Substitutions in a nanobody against SdhE

The target is the FAD assembly factor SdhE from Gammaproteobacteria: MYSEAELNKFRWRSRRGMLELDLLLLPFFEEEFTNLPEKMQHTFVRLLEQDDPDLMMWFSRKAEAEDPELAGLVQMILDRVQP

The starting binder is a nanobody of 126 residues: DVQLVESGGGLVQAGGSLRVSCAASGRTFSIRFIGWFRQAPGKEREFVAAISLLLDIPYYADSVKGRFTISRDSAKNTVYLQMNSLKPEDTAVYYCAAMKDYYRGGLAPPDEWDYWGQGTQVTVSS

Co-folded model of the target and the binder:
């Protein structure tokens, strides 16, 4: 379980300063994060630690993350905003 | 600079379909989003849909989800709004808008958008 201070940190980190990423990460955090299994919560925290250029490549599907847990989470986030 | 030209508006019966187009020209390399707003008489301009040009991800206002589809043809620098299951309340002037690569607070406020077309009328009769 994450503390309220840690949750506020994750919320702050979900806002990257690029609107494209903000529209993917922040709504996912606000609406889904606390309902995720603990393992997936840890994976989301690791996703927030990645650099914006890597995130852009993964979310645009120009590259796939080598870590299958990160790749799976990226796909889950994309599925949420796409038909 | 960037110029946006809408086309494809017209009169359609309720339940019908219409596709509007937005052709972008000029210095388009800095554009991050292209989208659609609409304004009915006596109402504020409201967000309809947008597409992220870097990610190709569409976004929709709740009032149009499931009925409207935004898409683009990058070869022609053109964005389309396919409008299905049209209702009389969809009657409005539809404006194309473009947003630059600067940080913005969101898609819905019209003042977040840098460039605007002149609009195309869509009228849905009952």
């Amino acid at each position: 379980m994450y503390s309220e201070a840690e949750l506020n940190k994750f919320r702050w980190r979900s806002r990257r300063g690029m609107l494209e990423l903000d529209l993917l990460l922040l709504p996912f955090f606000e609406e889904e994060f606390t309902n995720l299994p603990e393992k997936m919560q840890h994976t989301f925290v690791r996703l927030l630690e990645q650099d914006d250029p890597d995130l852009m490549m993964w979310f645009s599907r120009k590259a796939e993350a080598e870590d299958p847990e990160l790749a799976g989470l990226v796909q889950m986030i994309l599925d949420r905003v796409q038909p | 600079d960037v110029q946006l030209v809408e086309s494809g508006g017209g009169l359609v019966q309720a339940g019908g379909s219409l596709r509007v187009s937005c052709a972008a020209s000029g210095r388009t390399f800095s554009i991050r989003f292209i989208g659609w707003f609409r304004q009915a008489p006596g109402k504020e301009r409201e967000f309809v849909a947008a597409i992220s040009l870097l990610l190709d991800i569409p976004y929709y206002a709740d009032s149009v989800k499931g009925r409207f589809t935004i898409s683009r043809d990058s070869a022609k620098n053109t964005v389309y709004l396919q409008m299905n299951s049209l209702k009389p309340e969809d009657t409005a002037v539809y404006y194309c808008a473009a947003m630059k690569d600067y940080y913005r607070g969101g898609l819905a406020p019209p003042d977040e958008w840098d460039y605007w077309g002149q609009g195309t009328q869509v009228t849905v009769s009952s």

The site is mostly helical. Target L19, L23, L24, M56, F59 and V81 offer hydrophobic surface around the acidic E20, with a loop just before L19. The nanobody meets it with its three binding loops, CDR1, CDR2 and CDR3. Numbering is sequential along each chain and follows no antibody scheme. All structures and binding effects here are predictions, and nothing has been measured. Each trial modifies the current lead, which is initially the starting design.

Trial 1 combines L55R in CDR2 with Y103F in CDR3 and is expected to reduce affinity greatly. Binder L55 rests against target E20, M56, F59 and S60, while Y103 only grazes target G17. The variant cannot be placed reliably. Putting a charge into a largely hydrophobic patch is a plausible cause, though the substitutions are not tested separately.

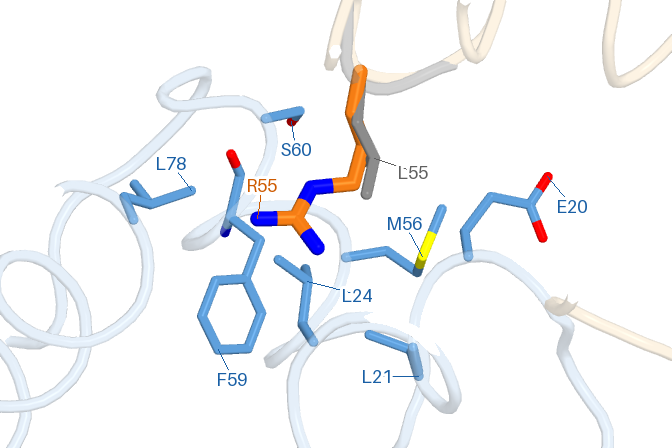
L55R laid onto the earlier pose near target E20, M56, F59 and S60, with the old side chain gray, the new one orange and target residues blue. In every panel, a dashed line is a polar contact in that particular model; the text counts only contacts that most of the models share.

In trial 2, F33Y in CDR1 and L54N in CDR2 are expected to reduce affinity sharply. Binder F33 lies across target L19, E20 and L23, and binder L54 meets target M56. Both substitutions add polarity to nonpolar side chains, but with no dependable pose, neither can be singled out.

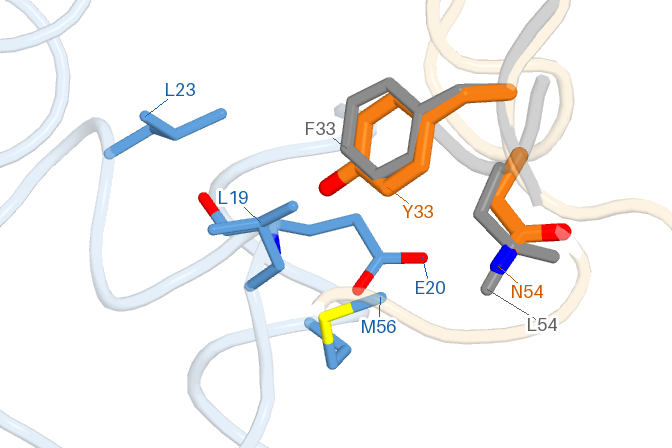
F33Y and L54N laid onto the earlier pose, with target L19, E20, L23 and M56.

Trial 3 makes S52Q and L54F in CDR2, and predicted affinity falls steeply. Binder S52 sits at the edge of contact with target E20, near where L54 meets target M56. Both replacements are larger, so crowding is possible, although the variant's position is too uncertain to show it.

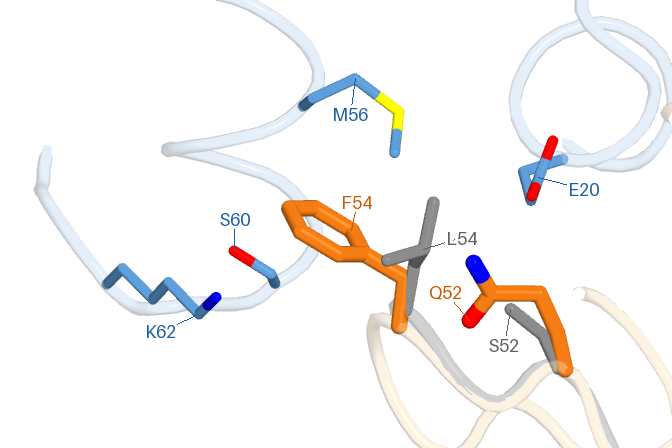
S52Q and L54F laid onto the earlier pose, with target E20, M56, S60 and K62.

Trial 4, F33H with L54V, is expected to reduce affinity greatly. Histidine offers a more polar ring to target L19 and L23, and valine has less reach toward target M56. Either could weaken the packing, and no convincing bound arrangement emerges.

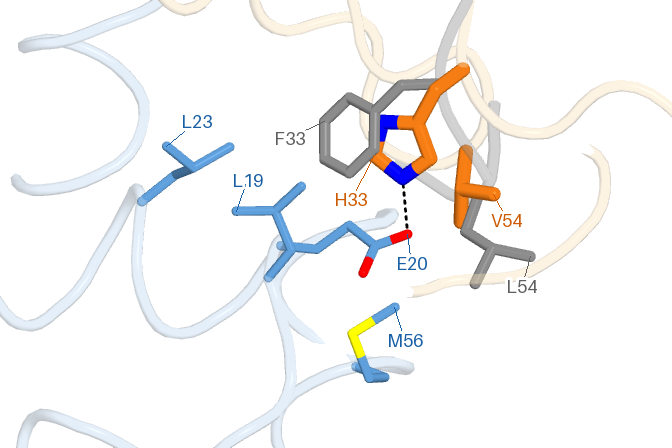
F33H and L54V beside target L19, E20, L23 and M56.

Trial 5 tests Y103N alone, which is expected to leave affinity about the same. Tyrosine's faint contact with target G17 gives way to no lasting contact, suggesting that the ring contributes little in this design. The substitution is not kept.

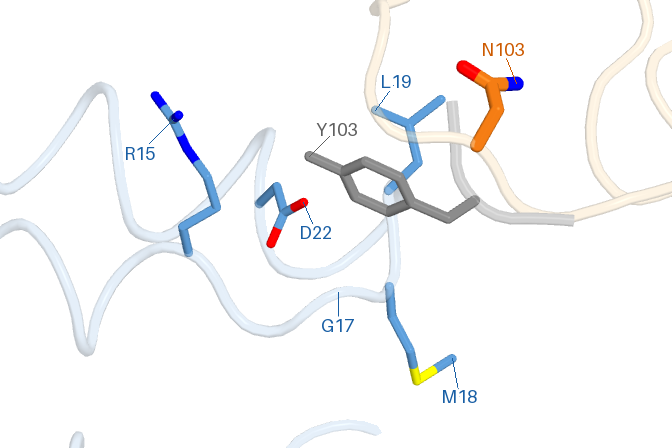
Y103N with target R15, G17, M18, L19 and D22.

In trial 6, L107N in CDR3 is expected to reduce affinity by a wide margin. Leucine nestles against target L23, whereas the variant has no reliable pose. Asparagine is similar in size but polar, which points to a need for hydrophobic character here.

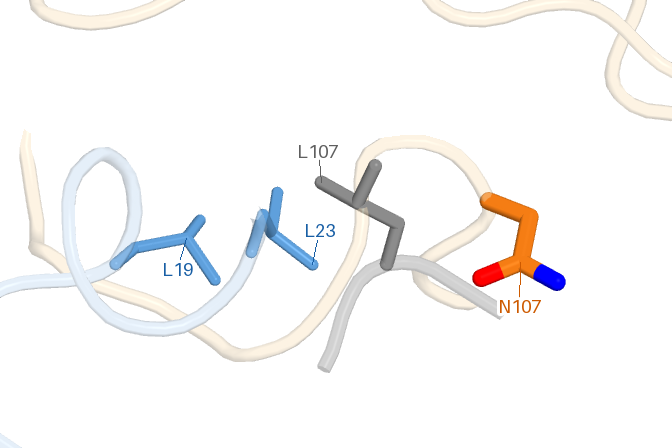
L107N beside target L19 and L23.

Trial 7 pairs R32N in CDR1 with G106W in CDR3, for a large expected reduction in affinity. Binder R32 forms a salt bridge with target E20, and G106 lightly brushes target L19. The pair removes a charge and adds a bulky ring, leaving no trustworthy pose from which to separate their effects.

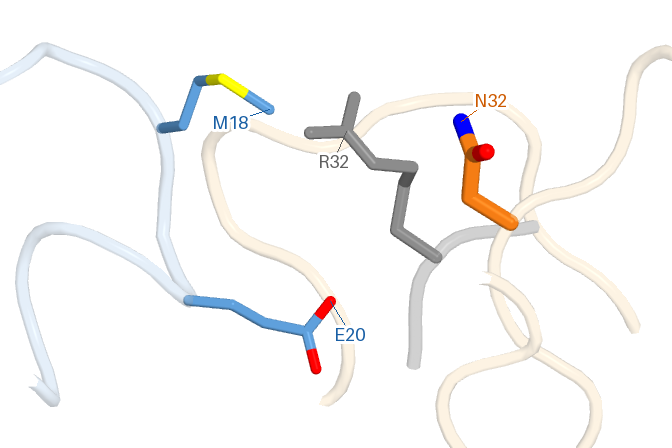
R32N with target M18 and E20.

Trial 8 takes G106W by itself, and this is expected to reduce affinity. The pose is again uncertain. Tryptophan may not fit beside target L19, or the loop may need glycine's backbone freedom. The loss is smaller than in trial 7, suggesting that R32N adds to the cost in that pairing.

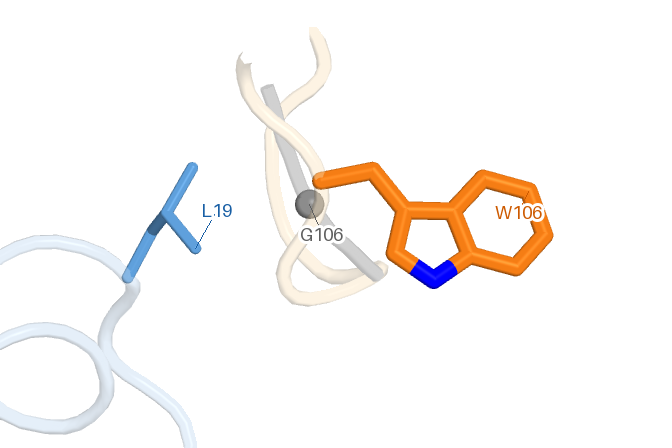
G106W beside target L19.

With I57Y in CDR2 and Y103Q, trial 9 is expected to reduce affinity. Binder I57 fits against target L24 and V81, and the variant's contacts cannot be read with confidence. Since position 103 tolerates the similar asparagine, the larger tyrosine at 57 is the likelier cause, though it is not isolated.

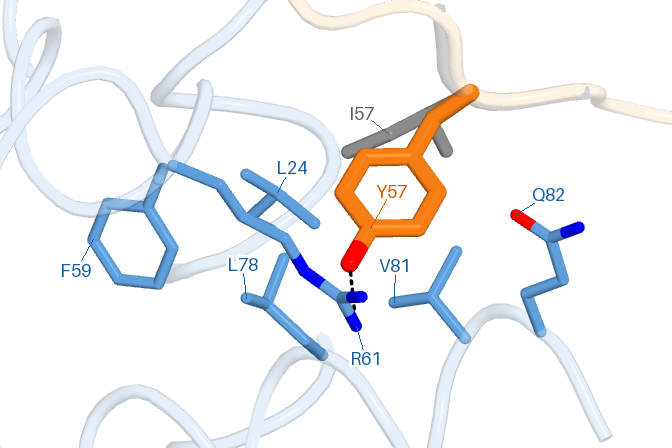
I57Y among target L24, F59, L78 and V81.

Trial 10 introduces L54I and Y103W, with essentially no change in expected affinity. Isoleucine preserves the contact with target M56, while tryptophan finds no steady partner. Binder Y102 gains a hydrogen bond to target R15 and contact with target L19, yet these bring no net benefit. The starting design remains the current lead.

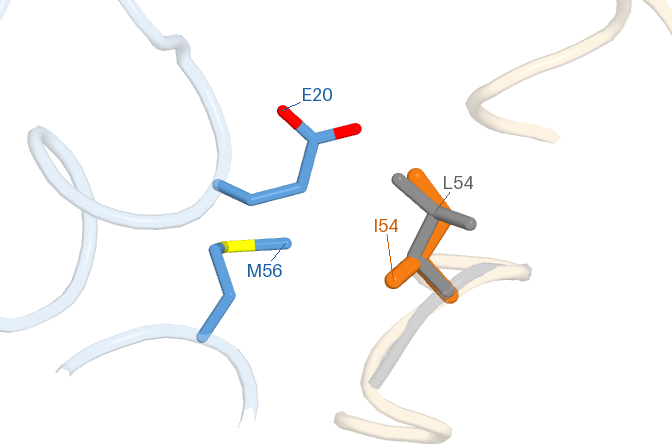
L54I with target E20 and M56.

L107H, in trial 11, is expected to reduce affinity severely. Leucine's fit against target L23 gives way to an unsettled pose. Histidine and asparagine differ in shape but are both polar, which strengthens the case for a hydrophobic side chain at 107.

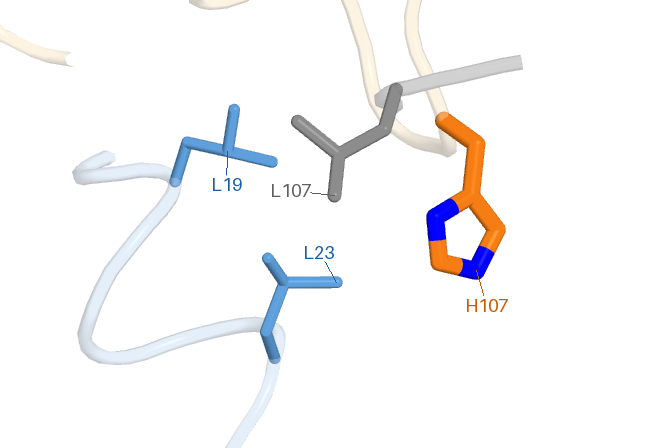
L107H beside target L19 and L23.

Trial 12 makes Y102S in CDR3, which is expected to enhance affinity greatly. In the starting design, Y102 has no stable contact with the target. Serine sits against target M18, hydrogen bonds to target E20 and forms a backbone-to-backbone hydrogen bond with target L19. The small side chain probably lets the loop approach closely enough for the main chains to pair. The gain comes even though binder R32 loses its salt bridge to target E20. This variant becomes the current lead.

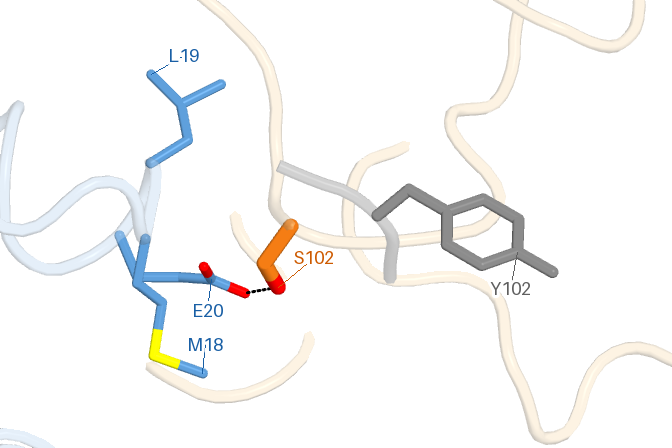
Y102S with target M18, L19 and E20, the old binder laid onto the new pose.

In trial 13, F33Q and S102I are expected to reduce affinity sharply. Glutamine removes the aromatic face that covers target L19, E20 and L23. Isoleucine lacks serine's hydroxyl and could hold the loop away from target M18 and L19. Either might account for the loss, as the variant has no clear pose.

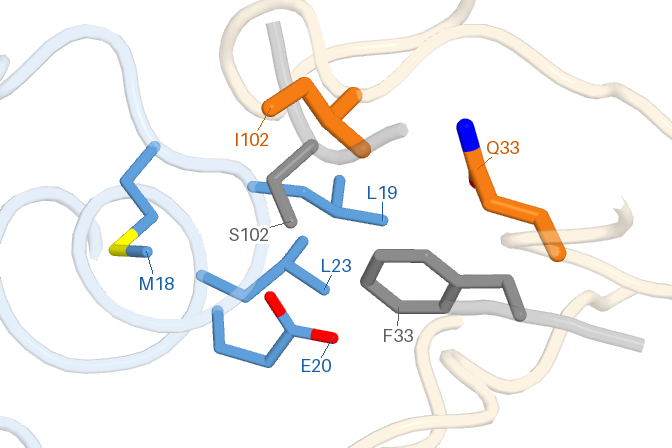
F33Q and S102I with target M18, L19, E20 and L23.

Trial 14 combines L54M with M99L in CDR3 and is expected to reduce affinity. Position 54 still meets target M56, but position 99 loses its hold on target L19. Binder S102 also slips off target M18, while the salt bridge from binder R32 returns. The lost CDR3 packing seems to outweigh the restored charge pair.

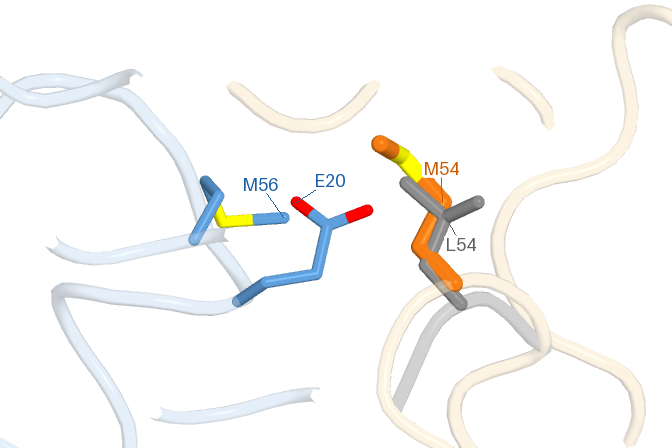
L54M with target E20 and M56.

Trial 15, R32S with L54D, is expected to enhance affinity. Serine only skims target E20, as arginine does in the current lead. Aspartate gives up leucine's contact with target M56 and brings a negative charge near target E20, which would ordinarily be unfavorable. These contacts do not explain the gain, and neither substitution can take the credit alone. Both join Y102S in the current lead.

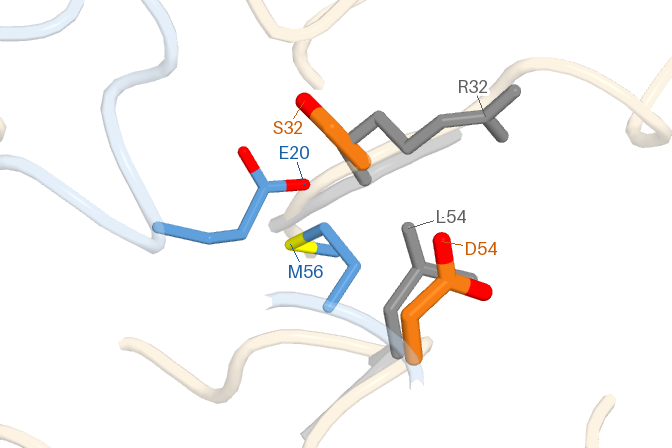
R32S and L54D with target E20 and M56.

For trial 16, G106R and D111G in CDR3, a large reduction in affinity is expected. Position 106 stays in marginal contact with target L19, position 111 has no steady contact before or after, and binder Y103 gains contact with target G17. Nothing there accounts for the loss, though removing one glycine and adding another could alter the loop's preferred shape.

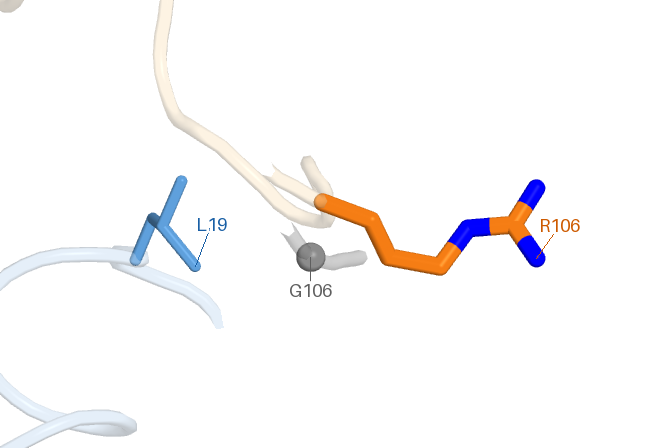
G106R beside target L19.

Trial 17 tests M99L alone, and it is expected to reduce affinity greatly. Methionine lies against target L19, which leucine scarcely reaches. Both are hydrophobic, so methionine's longer, flexible, unbranched chain appears to matter, consistent with the contact lost in trial 14.

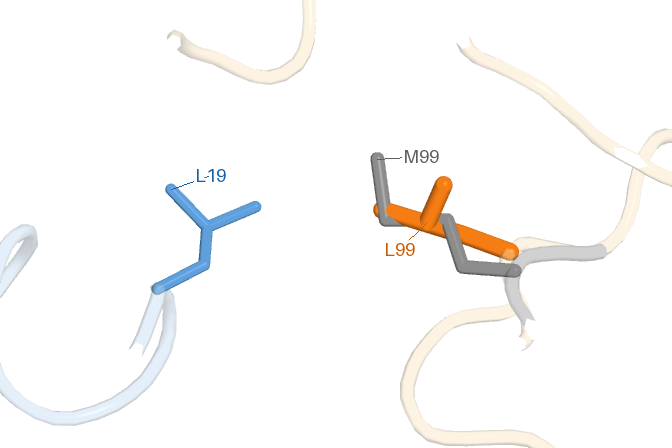
M99L beside target L19.

The best design overall comes from trial 15 and carries R32S, L54D and Y102S. Its predicted affinity is far better than that of the starting design, and its interface is modelled with moderate confidence.

Its sequence is: DVQLVESGGGLVQAGGSLRVSCAASGRTFSISFIGWFRQAPGKEREFVAAISLDLDIPYYADSVKGRFTISRDSAKNTVYLQMNSLKPEDTAVYYCAAMKDSYRGGLAPPDEWDYWGQGTQVTVSS

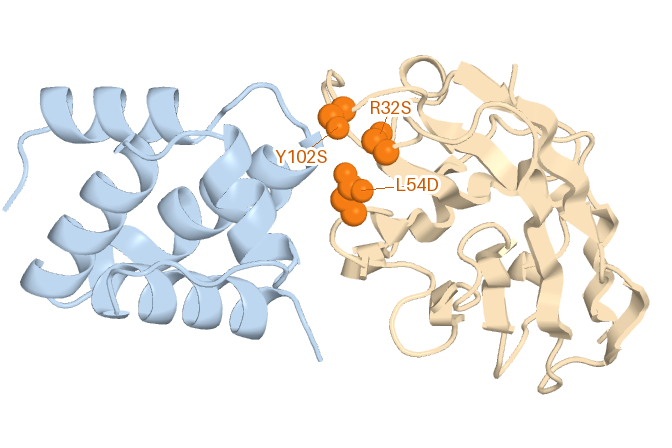
The final complex, with the target pale blue, the binder pale orange and the side chains that differ from the start as orange spheres.

Against this target, the predictions favor hydrophobic packing on the helices together with a close polar approach to the neighboring loop. Keep binder F33, Y59, M99 and L107 over the surface formed by target L19 and L23. Keep binder L55 against target M56 and F59, and binder I57 against target L24 and V81. Single substitutions support methionine at 99 and a nonpolar side chain at 107. The evidence for F33, L55 and I57 comes only from paired substitutions, and Y59 is untested.

At binder position 102, the predictions favor serine, which hydrogen bonds to target E20 and pairs its backbone with target L19. That arrangement appears more valuable than a salt bridge from position 32. Binder S32 and D54 are favored as a pair for reasons that remain unclear, and position 103 tolerates quite different side chains in the starting design. Avoid polar replacements in the hydrophobic patch around target L19 and L23, leucine at binder position 99, and bulky residues in place of binder G106.